A nanobody against a DUF2249 domain protein from Xanthomonadaceae

A leucine sat at the center of this site, a hydrophobic side chain on a helix that also presented glutamate, aspartate and arginine. The target was a DUF2249 domain-containing protein from Xanthomonadaceae, possibly just one domain of it, and the binder was a nanobody. Every structure and outcome here is a prediction, with no binding measurement behind it.

Target sequence: MRIRLDLRHLPPPEPMERILDALSTLAPGQWLDASTPMRPLPLWSLLGRDGFAWRLLEDAPGHARMAIWQRGDAAASVSVEASAPP

Starting nanobody: EVQLLESGGGLVQPGGSLRLSCAASGRTSGLASMGWFRQAPGKGREFVATIFKVAGVTYYGDSVKGRFTISRDNSKNTAYLQMNSLRAEDTAVYYCAAAVPGSGPVSRPSAYAYWGQGTQVTVSS

Predicted complex (target, then binder):
């Protein structure tokens, strides 16, 4: 199940805060579909150590879009693959 | 419902250090972040620091950045504030706070659903 967040209108650091907020209660089978003004580069390594997987869905000026889900959550992973661009 | 209990306040000389603790109990699994605010006499609550459950990401108020470090022990549901290079202007009651998801920017008191009773920190010669 996709949880959509469009955070492109928020000033830093609020997009990061909102992502961390949403991930704190992410349920099995859910994945976060987040859009931010810029790639949150420090986030990737931190999320990996905390048991999340991620995939960049879009990376254009003013729009970074990412999928984030719990590592090992097969239902979420399959749902992300079905929604991702080729 | 969540209860927060602060400890570690006291009197310290300028340039000194203190470490505050905040133990959370109750239904803590729903918390997204824990943090600290402070209030000097006659002033509003000032954001000090917050740490997120996810990835341990931290945020600091501008007046304490570089001098204070927030951390947490996930196994104990306890947040710590290490305060170094203390100054007279750091004198305040320090409140622990905890937020549930979706409550707003971490720098605003309104983002936090749960509050401790406060612990006094006095920096004086």
């Amino acid at each position: 199940m996709r949880i959509r967040l469009d955070l492109r209108h928020l000033p830093p650091p609020e997009p990061m805060e909102r992502i961390l907020d949403a991930l704190s209660t992410l349920a099995p089978g859910q994945w976060l579909d987040a859009s931010t003004p810029m790639r949150p580069l420090p986030l990737w390594s931190l999320l990996g150590r905390d048991g999340f997987a991620w995939r960049l869905l879009e990376d254009a000026p003013g729009h970074a879009r990412m999928a984030i889900w719990q590592r090992g959550d097969a239902a979420a992973s399959v749902s992300v693959e079905a929604s991702a661009p080729p | 419902e969540v209860q927060l209990l602060e400890s570690g306040g006291g009197l310290v000389q300028p340039g000194g250090s203190l470490r505050l603790s905040c133990a959370a109990s109750g239904r803590t699994s729903g918390l997204a972040s824990m943090g600290w605010f402070r209030q000097a006499p006659g002033k509003g609550r000032e954001f000090v620091a917050t740490i997120f459950k996810v990835a341990g990401v931290t945020y600091y108020g501008d007046s304490v950045k570089g001098r204070f470090t927030i951390s947490r022990d996930n196994s104990k549901n306890t947040a710590y504030l290490q305060m170094n290079s203390l100054r007279a202007e750091d004198t305040a009651v320090y409140y622990c706070a905890a937020a549930v998801p979706g409550s707003g920017p971490v720098s605003r008191p309104s983002a936090y659903a749960y509050w401790g009773q406060g612990t006094q920190v006095t920096v004086s010669s």

Numbering runs sequentially along each chain and follows no antibody scheme. The leucine was the target's L20. Its helix ran through E14, M16, E17, R18, D21, L23, S24 and T25, with P13 just before it. A second helix supplied L46 and D50, and a strand supplied the target's F52.

The nanobody's CDR2 covered L20 with its own F52, V54 and V57, while A55 reached the second helix and Y59 lay against the target's P13 and E17. In CDR3, P101 and P105 packed against the first helix, and the backbones of G102 and V106 hydrogen-bonded to the target's D21 and E17, respectively. All replacements below are in the nanobody, and each variant was built on the running best and compared with it.

1. A55→Y with V57→F gave a large predicted loss. A55 had rested on the target's L46 with its backbone bonded to D50, and V57 had touched L20. The variant could not be placed reliably on the target, perhaps because aromatic rings overfilled a space that had held small side chains.

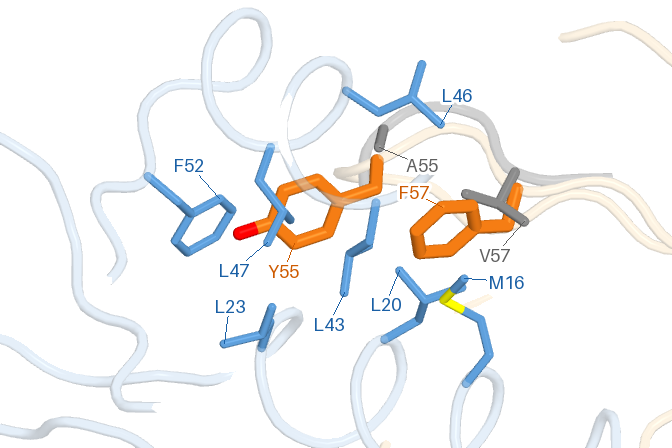
A55→Y and V57→F laid onto the earlier pose near target M16, L20 and L46, with old side chains gray, new ones orange and target residues blue. Here and below, any dashes link polar atoms that lie close in one sampled model; the discussion ignores those that don't recur across predictions.

2. Y59→K and G102→R together were computed to be unfavorable. K59 formed a salt bridge with the target's E17, but the tyrosine's packing on P13 and E17 was gone, and the nanobody's V106 lost both its hydrogen bond and its packing there. R102 only preserved the backbone bond to the target's D21. Adding positive charge near acidic residues apparently did not pay for the lost fit.

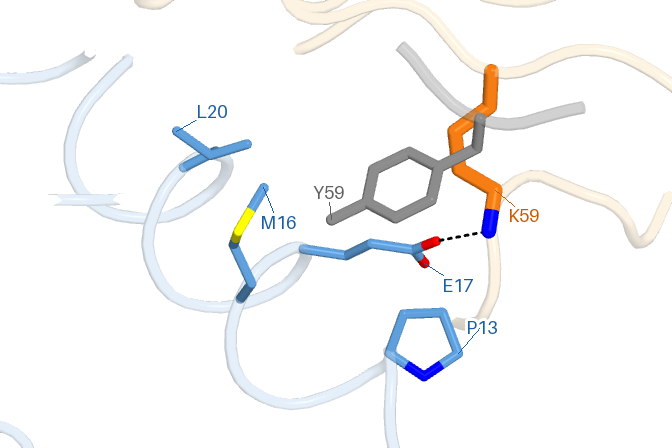
Y59→K beside target P13, M16, E17 and L20.

3. With Y59→F and G102→D, the nanobody was expected to be a stronger binder. Lacking the hydroxyl, F59 extended its packing from the target's P13 and E17 to the hydrophobic M16 and L20. D102 kept the backbone bond to D21 and added a salt bridge to the target's R18. Elsewhere, A55 gained packing on the target's D50 and A32 left D21. Either replacement could explain the gain, and both were carried forward in the new running best.

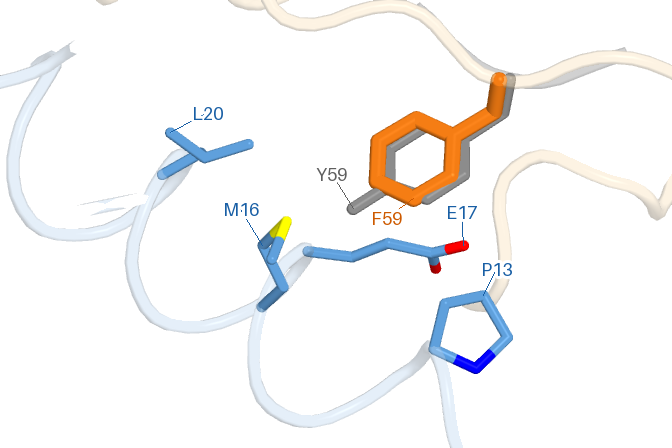
Y59→F beside target P13, M16, E17 and L20.

4. Replacing the nanobody's F52→L along with P105→Y was computed to be strongly unfavorable. The phenylalanine had spanned the target's E17 and L20, and the proline had touched E14. No dependable binding mode remained. Leucine lacks a broad flat face, and tyrosine removes proline's restraint on the loop, so either could have been responsible.

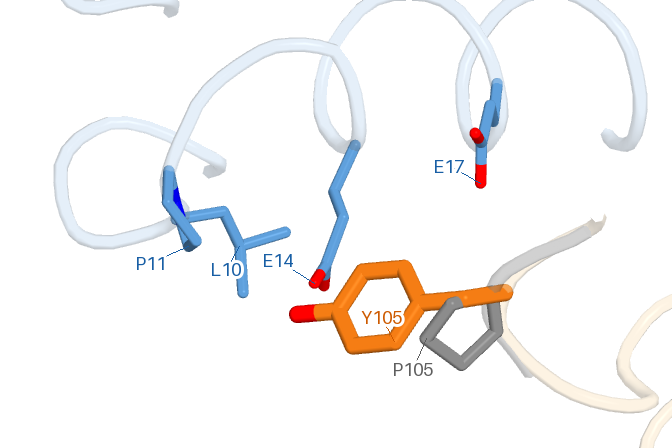
P105→Y laid onto the earlier pose near target L10, P11, E14 and E17.

5. V57→T plus P101→V brought a large predicted loss, and the complex could not be modelled with confidence. Threonine is nearly valine's shape, but it would put a hydroxyl where a methyl may have met the target's L20. Valine at 101 gave up the rigid ring that had lain on the target's D21 and T25.

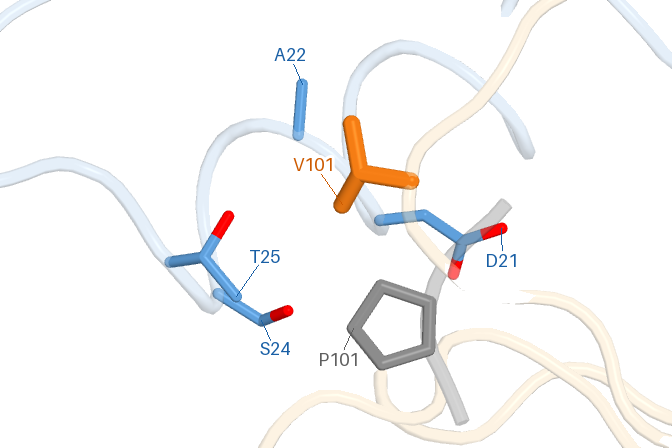
P101→V near target D21, A22, S24 and T25.

6. The variant carrying F52→Y and A55→I was expected to be a weaker binder. Y52 stayed on the target's L20 but let go of E17. I55 reached more widely than alanine, adding L20 and the target's F52, and its backbone bond moved from D50 to R49. The nanobody's V57 gained the target's L46, but V54 lost L20 and D102 came close to the like-charged D21. The extra bulk seems to have shifted CDR2 without seating it better.

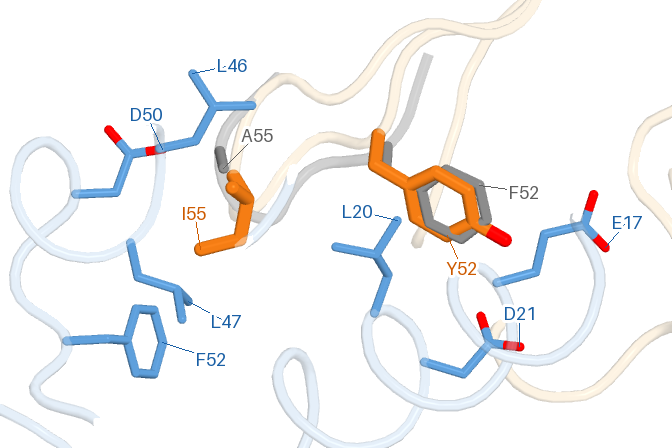
A55→I and F52→Y among target E17, L20, L46, D50 and F52.

7. F59→I and P101→R were computed to be markedly unfavorable. Of the target surface that F59 had covered, I59 kept only E17, leaving P13, M16 and L20. R101 packed on the target's D21 and A22 in place of D21 and T25, with no salt bridge to show for its charge. D102 also lost its bridge to the target's R18, so both loops gave up contacts.

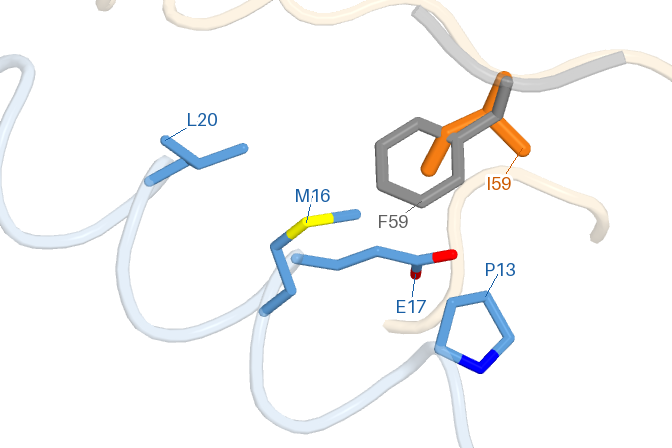
F59→I beside target P13, M16, E17 and L20.

8. A large predicted loss followed F52→D with V54→F, which left no credible docked arrangement. Aspartate would bring a negative charge next to the target's E17 and D21 while uncovering L20. V54 had nestled among the target's L20, L23, S24 and F52, where a phenyl ring may not fit.

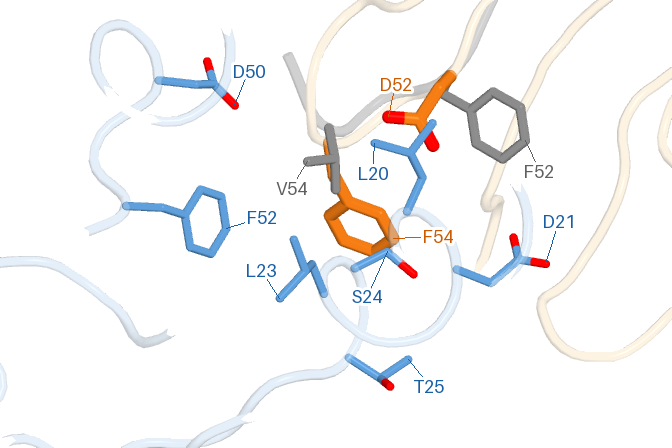
V54→F and F52→D laid onto the earlier pose near target L20, D21, L23, S24 and F52.

9. F52→V combined with V57→I was expected to make a much weaker binder. Both positions had packed on the target's L20, and both stayed hydrophobic, yet the model found no convincing placement. Valine is far shorter than phenylalanine and isoleucine a carbon larger than valine, which suggests that shape mattered here as well as hydrophobicity.

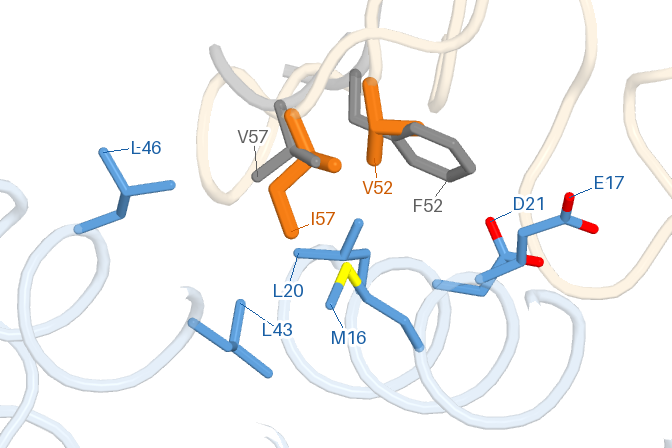
F52→V and V57→I laid onto the earlier pose near target M16, E17, L20 and L46.

10. For V54→I with D102→G, the predicted loss was large. I54 still touched the target's L20, S24 and F52 but no longer L23. Returning to glycine preserved the backbone bond to D21 and removed the salt bridge to R18, and the nanobody's P101 slipped off D21. These modest contact changes did not fully account for the size of the loss.

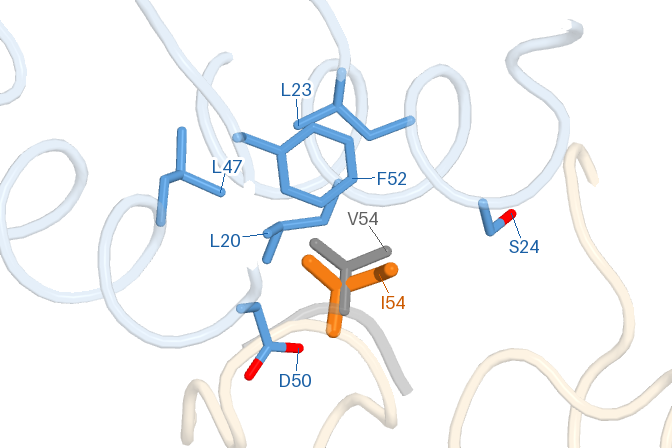
V54→I among target L20, L23, S24, D50 and F52.

11. V54→R and V57→M were computed to be highly unfavorable, with no trustworthy model of the complex. Compact valines on the target's L20 had given way to long, flexible side chains. Arginine would also carry a charge toward the target's L23 and F52, a plausible cost in so hydrophobic a spot.

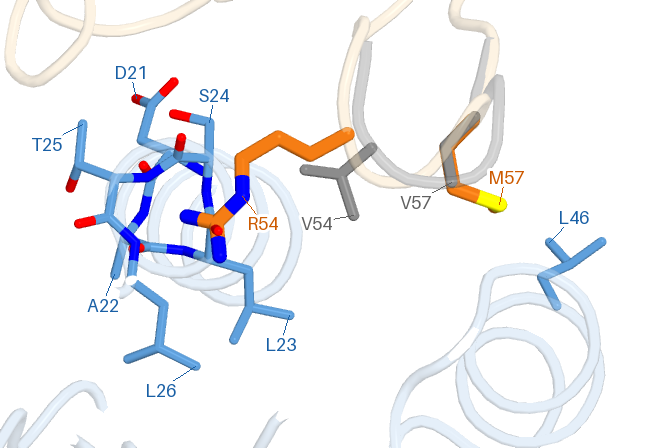
V54→R and V57→M laid onto the earlier pose near target D21, L23, S24, T25 and L46.

12. The pair F59→L and P105→L produced a large predicted loss. It removed the ring spanning the target's P13, M16, E17 and L20, together with the proline against E14. The binding geometry became too uncertain to read new contacts, and this variant alone could not show which replacement mattered.

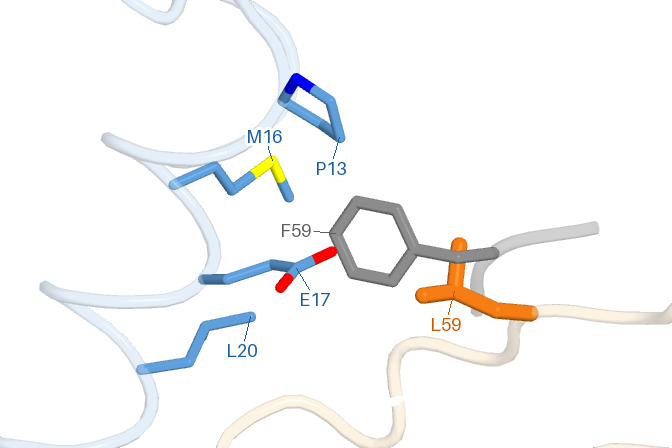
F59→L beside target P13, M16, E17 and L20.

13. F59→L, this time with S103→K, was computed to be favorable. L59 packed on the target's M16 and E17, and V57 also gained M16. S103 had only grazed the target's D21, and K103 found no lasting partner. P101 left the target's T25 and D102 sat near the like-charged D21, so the contacts offered no clear reason for the gain. Since leucine was acceptable here, P105→L became the likelier cause of the loss in variant 12, although K103 might have compensated. L59 and K103 joined the running best.

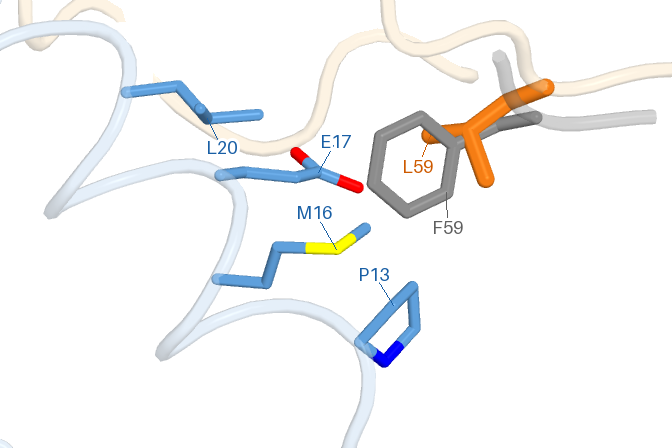
F59→L with target P13, M16, E17 and L20 around it.

14. With F52→I and P105→S, a much weaker binder was expected, and its position on the target was unresolved. Branched isoleucine probably could not reproduce the ring's cover of the target's E17 and L20. Serine, opposite the target's E14, may have loosened CDR3 right beside V106, whose backbone had bonded to E17.

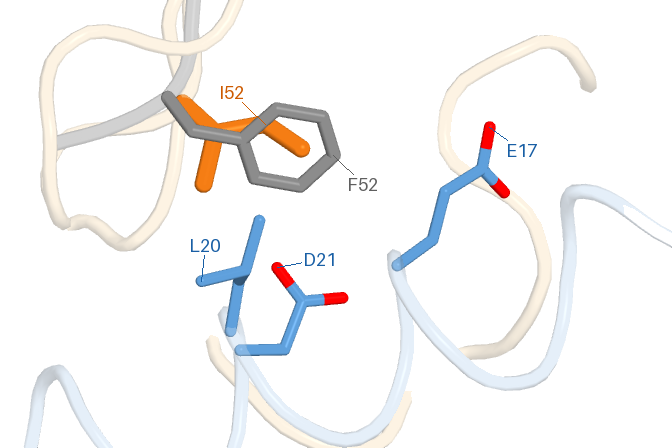
F52→I near target E17, L20 and D21.

15. F52→Y together with V54→L amounted to a large predicted loss. No well-defined complex emerged, although Y52 had allowed one in variant 6. That cast some suspicion on leucine, which reaches farther than valine and may have crowded the target's L20, L23 and F52, but the other residues also differed between these variants.

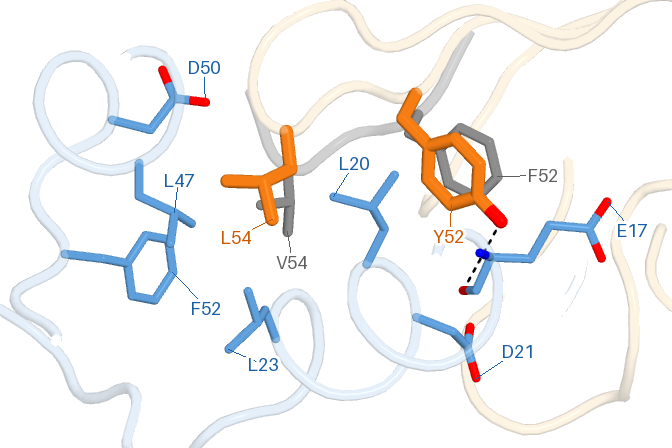
V54→L and F52→Y among target E17, L20, L23, D50 and F52.

16. F52→R and S110→E were computed to be very unfavorable, again without a reliable docking. S110 had made no persistent contact with the target, which made position 52 the more likely cause. Arginine might seem suited to the target's nearby E17 and D21, but it would be a poor substitute for a phenyl ring against L20.

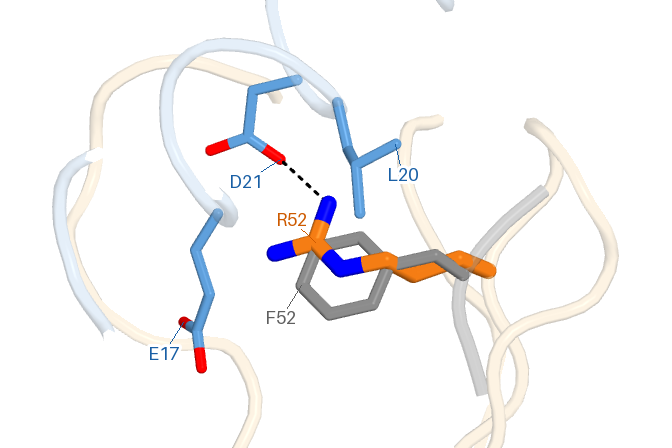
F52→R near target E17, L20 and D21.

17. L59→V with P105→T was expected to bind far more weakly. Valine, apparently too short, lost the target's M16 and E17, and V57 came off M16 as well. T105 exchanged proline's packing on the target's E14 for a hydrogen bond to E17, while the nanobody's K53 packed on the target's S24 and bonded to its backbone. The new polar contacts seemingly did not make up for the lost packing.

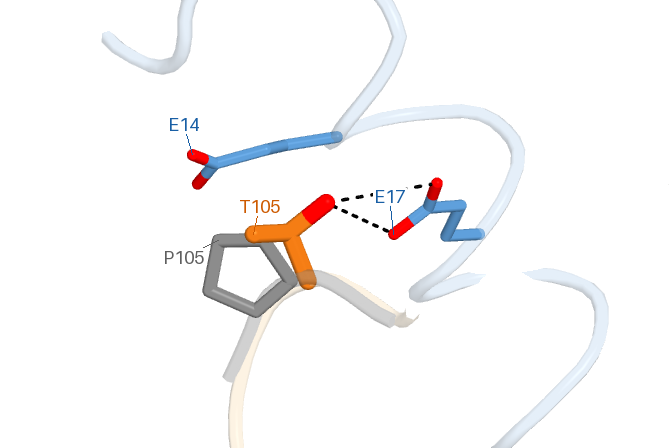
P105→T beside target E14 and E17.

18. D102→S and G104→E yielded a predicted gain. Serine gave up the salt bridge to the target's R18, but kept the backbone bond to D21 and removed the like-charge approach to it. The nanobody's K103 now packed on R18, and P101 recovered the target's T25. E104, like the glycine before it, only brushed the target's E17. Relief of repulsion was a reasonable explanation, though neither replacement was tested alone. Both were kept.

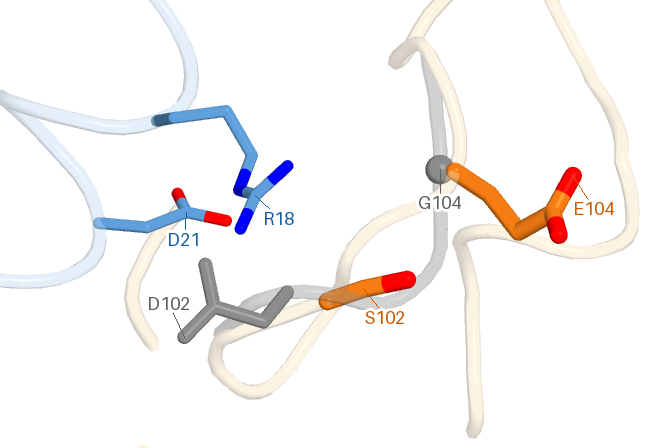
D102→S and G104→E near target R18 and D21.

Variant 18 was the best design overall and was expected to be a much stronger binder than the start, with a confidently modelled interface. It differed from the start by Y59→L, G102→S, S103→K and G104→E.

Final nanobody: EVQLLESGGGLVQPGGSLRLSCAASGRTSGLASMGWFRQAPGKGREFVATIFKVAGVTLYGDSVKGRFTISRDNSKNTAYLQMNSLRAEDTAVYYCAAAVPSKEPVSRPSAYAYWGQGTQVTVSS

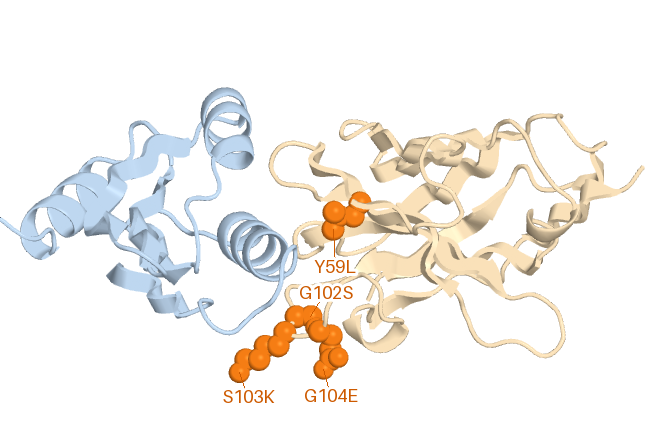
The whole final complex, with the target pale blue, the nanobody pale orange and side chains that differ from the start as orange spheres.

What the predictions favored for this target was a closely fitted hydrophobic CDR2 over L20. That meant a phenylalanine at nanobody position 52 across the target's E17 and L20, compact valines at 54 and 57, and a small alanine at 55 with its backbone bonded to the target's D50. Every variant that altered these positions was a predicted loss, although replacements always came in pairs, so individual blame remained an inference. Position 59 had more latitude. Phenylalanine or leucine, reaching the target's P13, M16 and E17 region, appeared in the gains, while lysine, isoleucine and valine appeared only in losses.

In CDR3, the predictions favored keeping the prolines at 101 and 105, along with the backbone bonds from 102 to the target's D21 and from V106 to E17. The room for change lay at 102 to 104, where the best combination placed a small neutral serine by the target's D21, a lysine against R18 and a glutamate that hardly engaged the target. The things to avoid were added bulk or charge around the target's L20, loss of the nanobody's ring at 52 or either proline, and trading established packing for a salt bridge or hydrogen bond.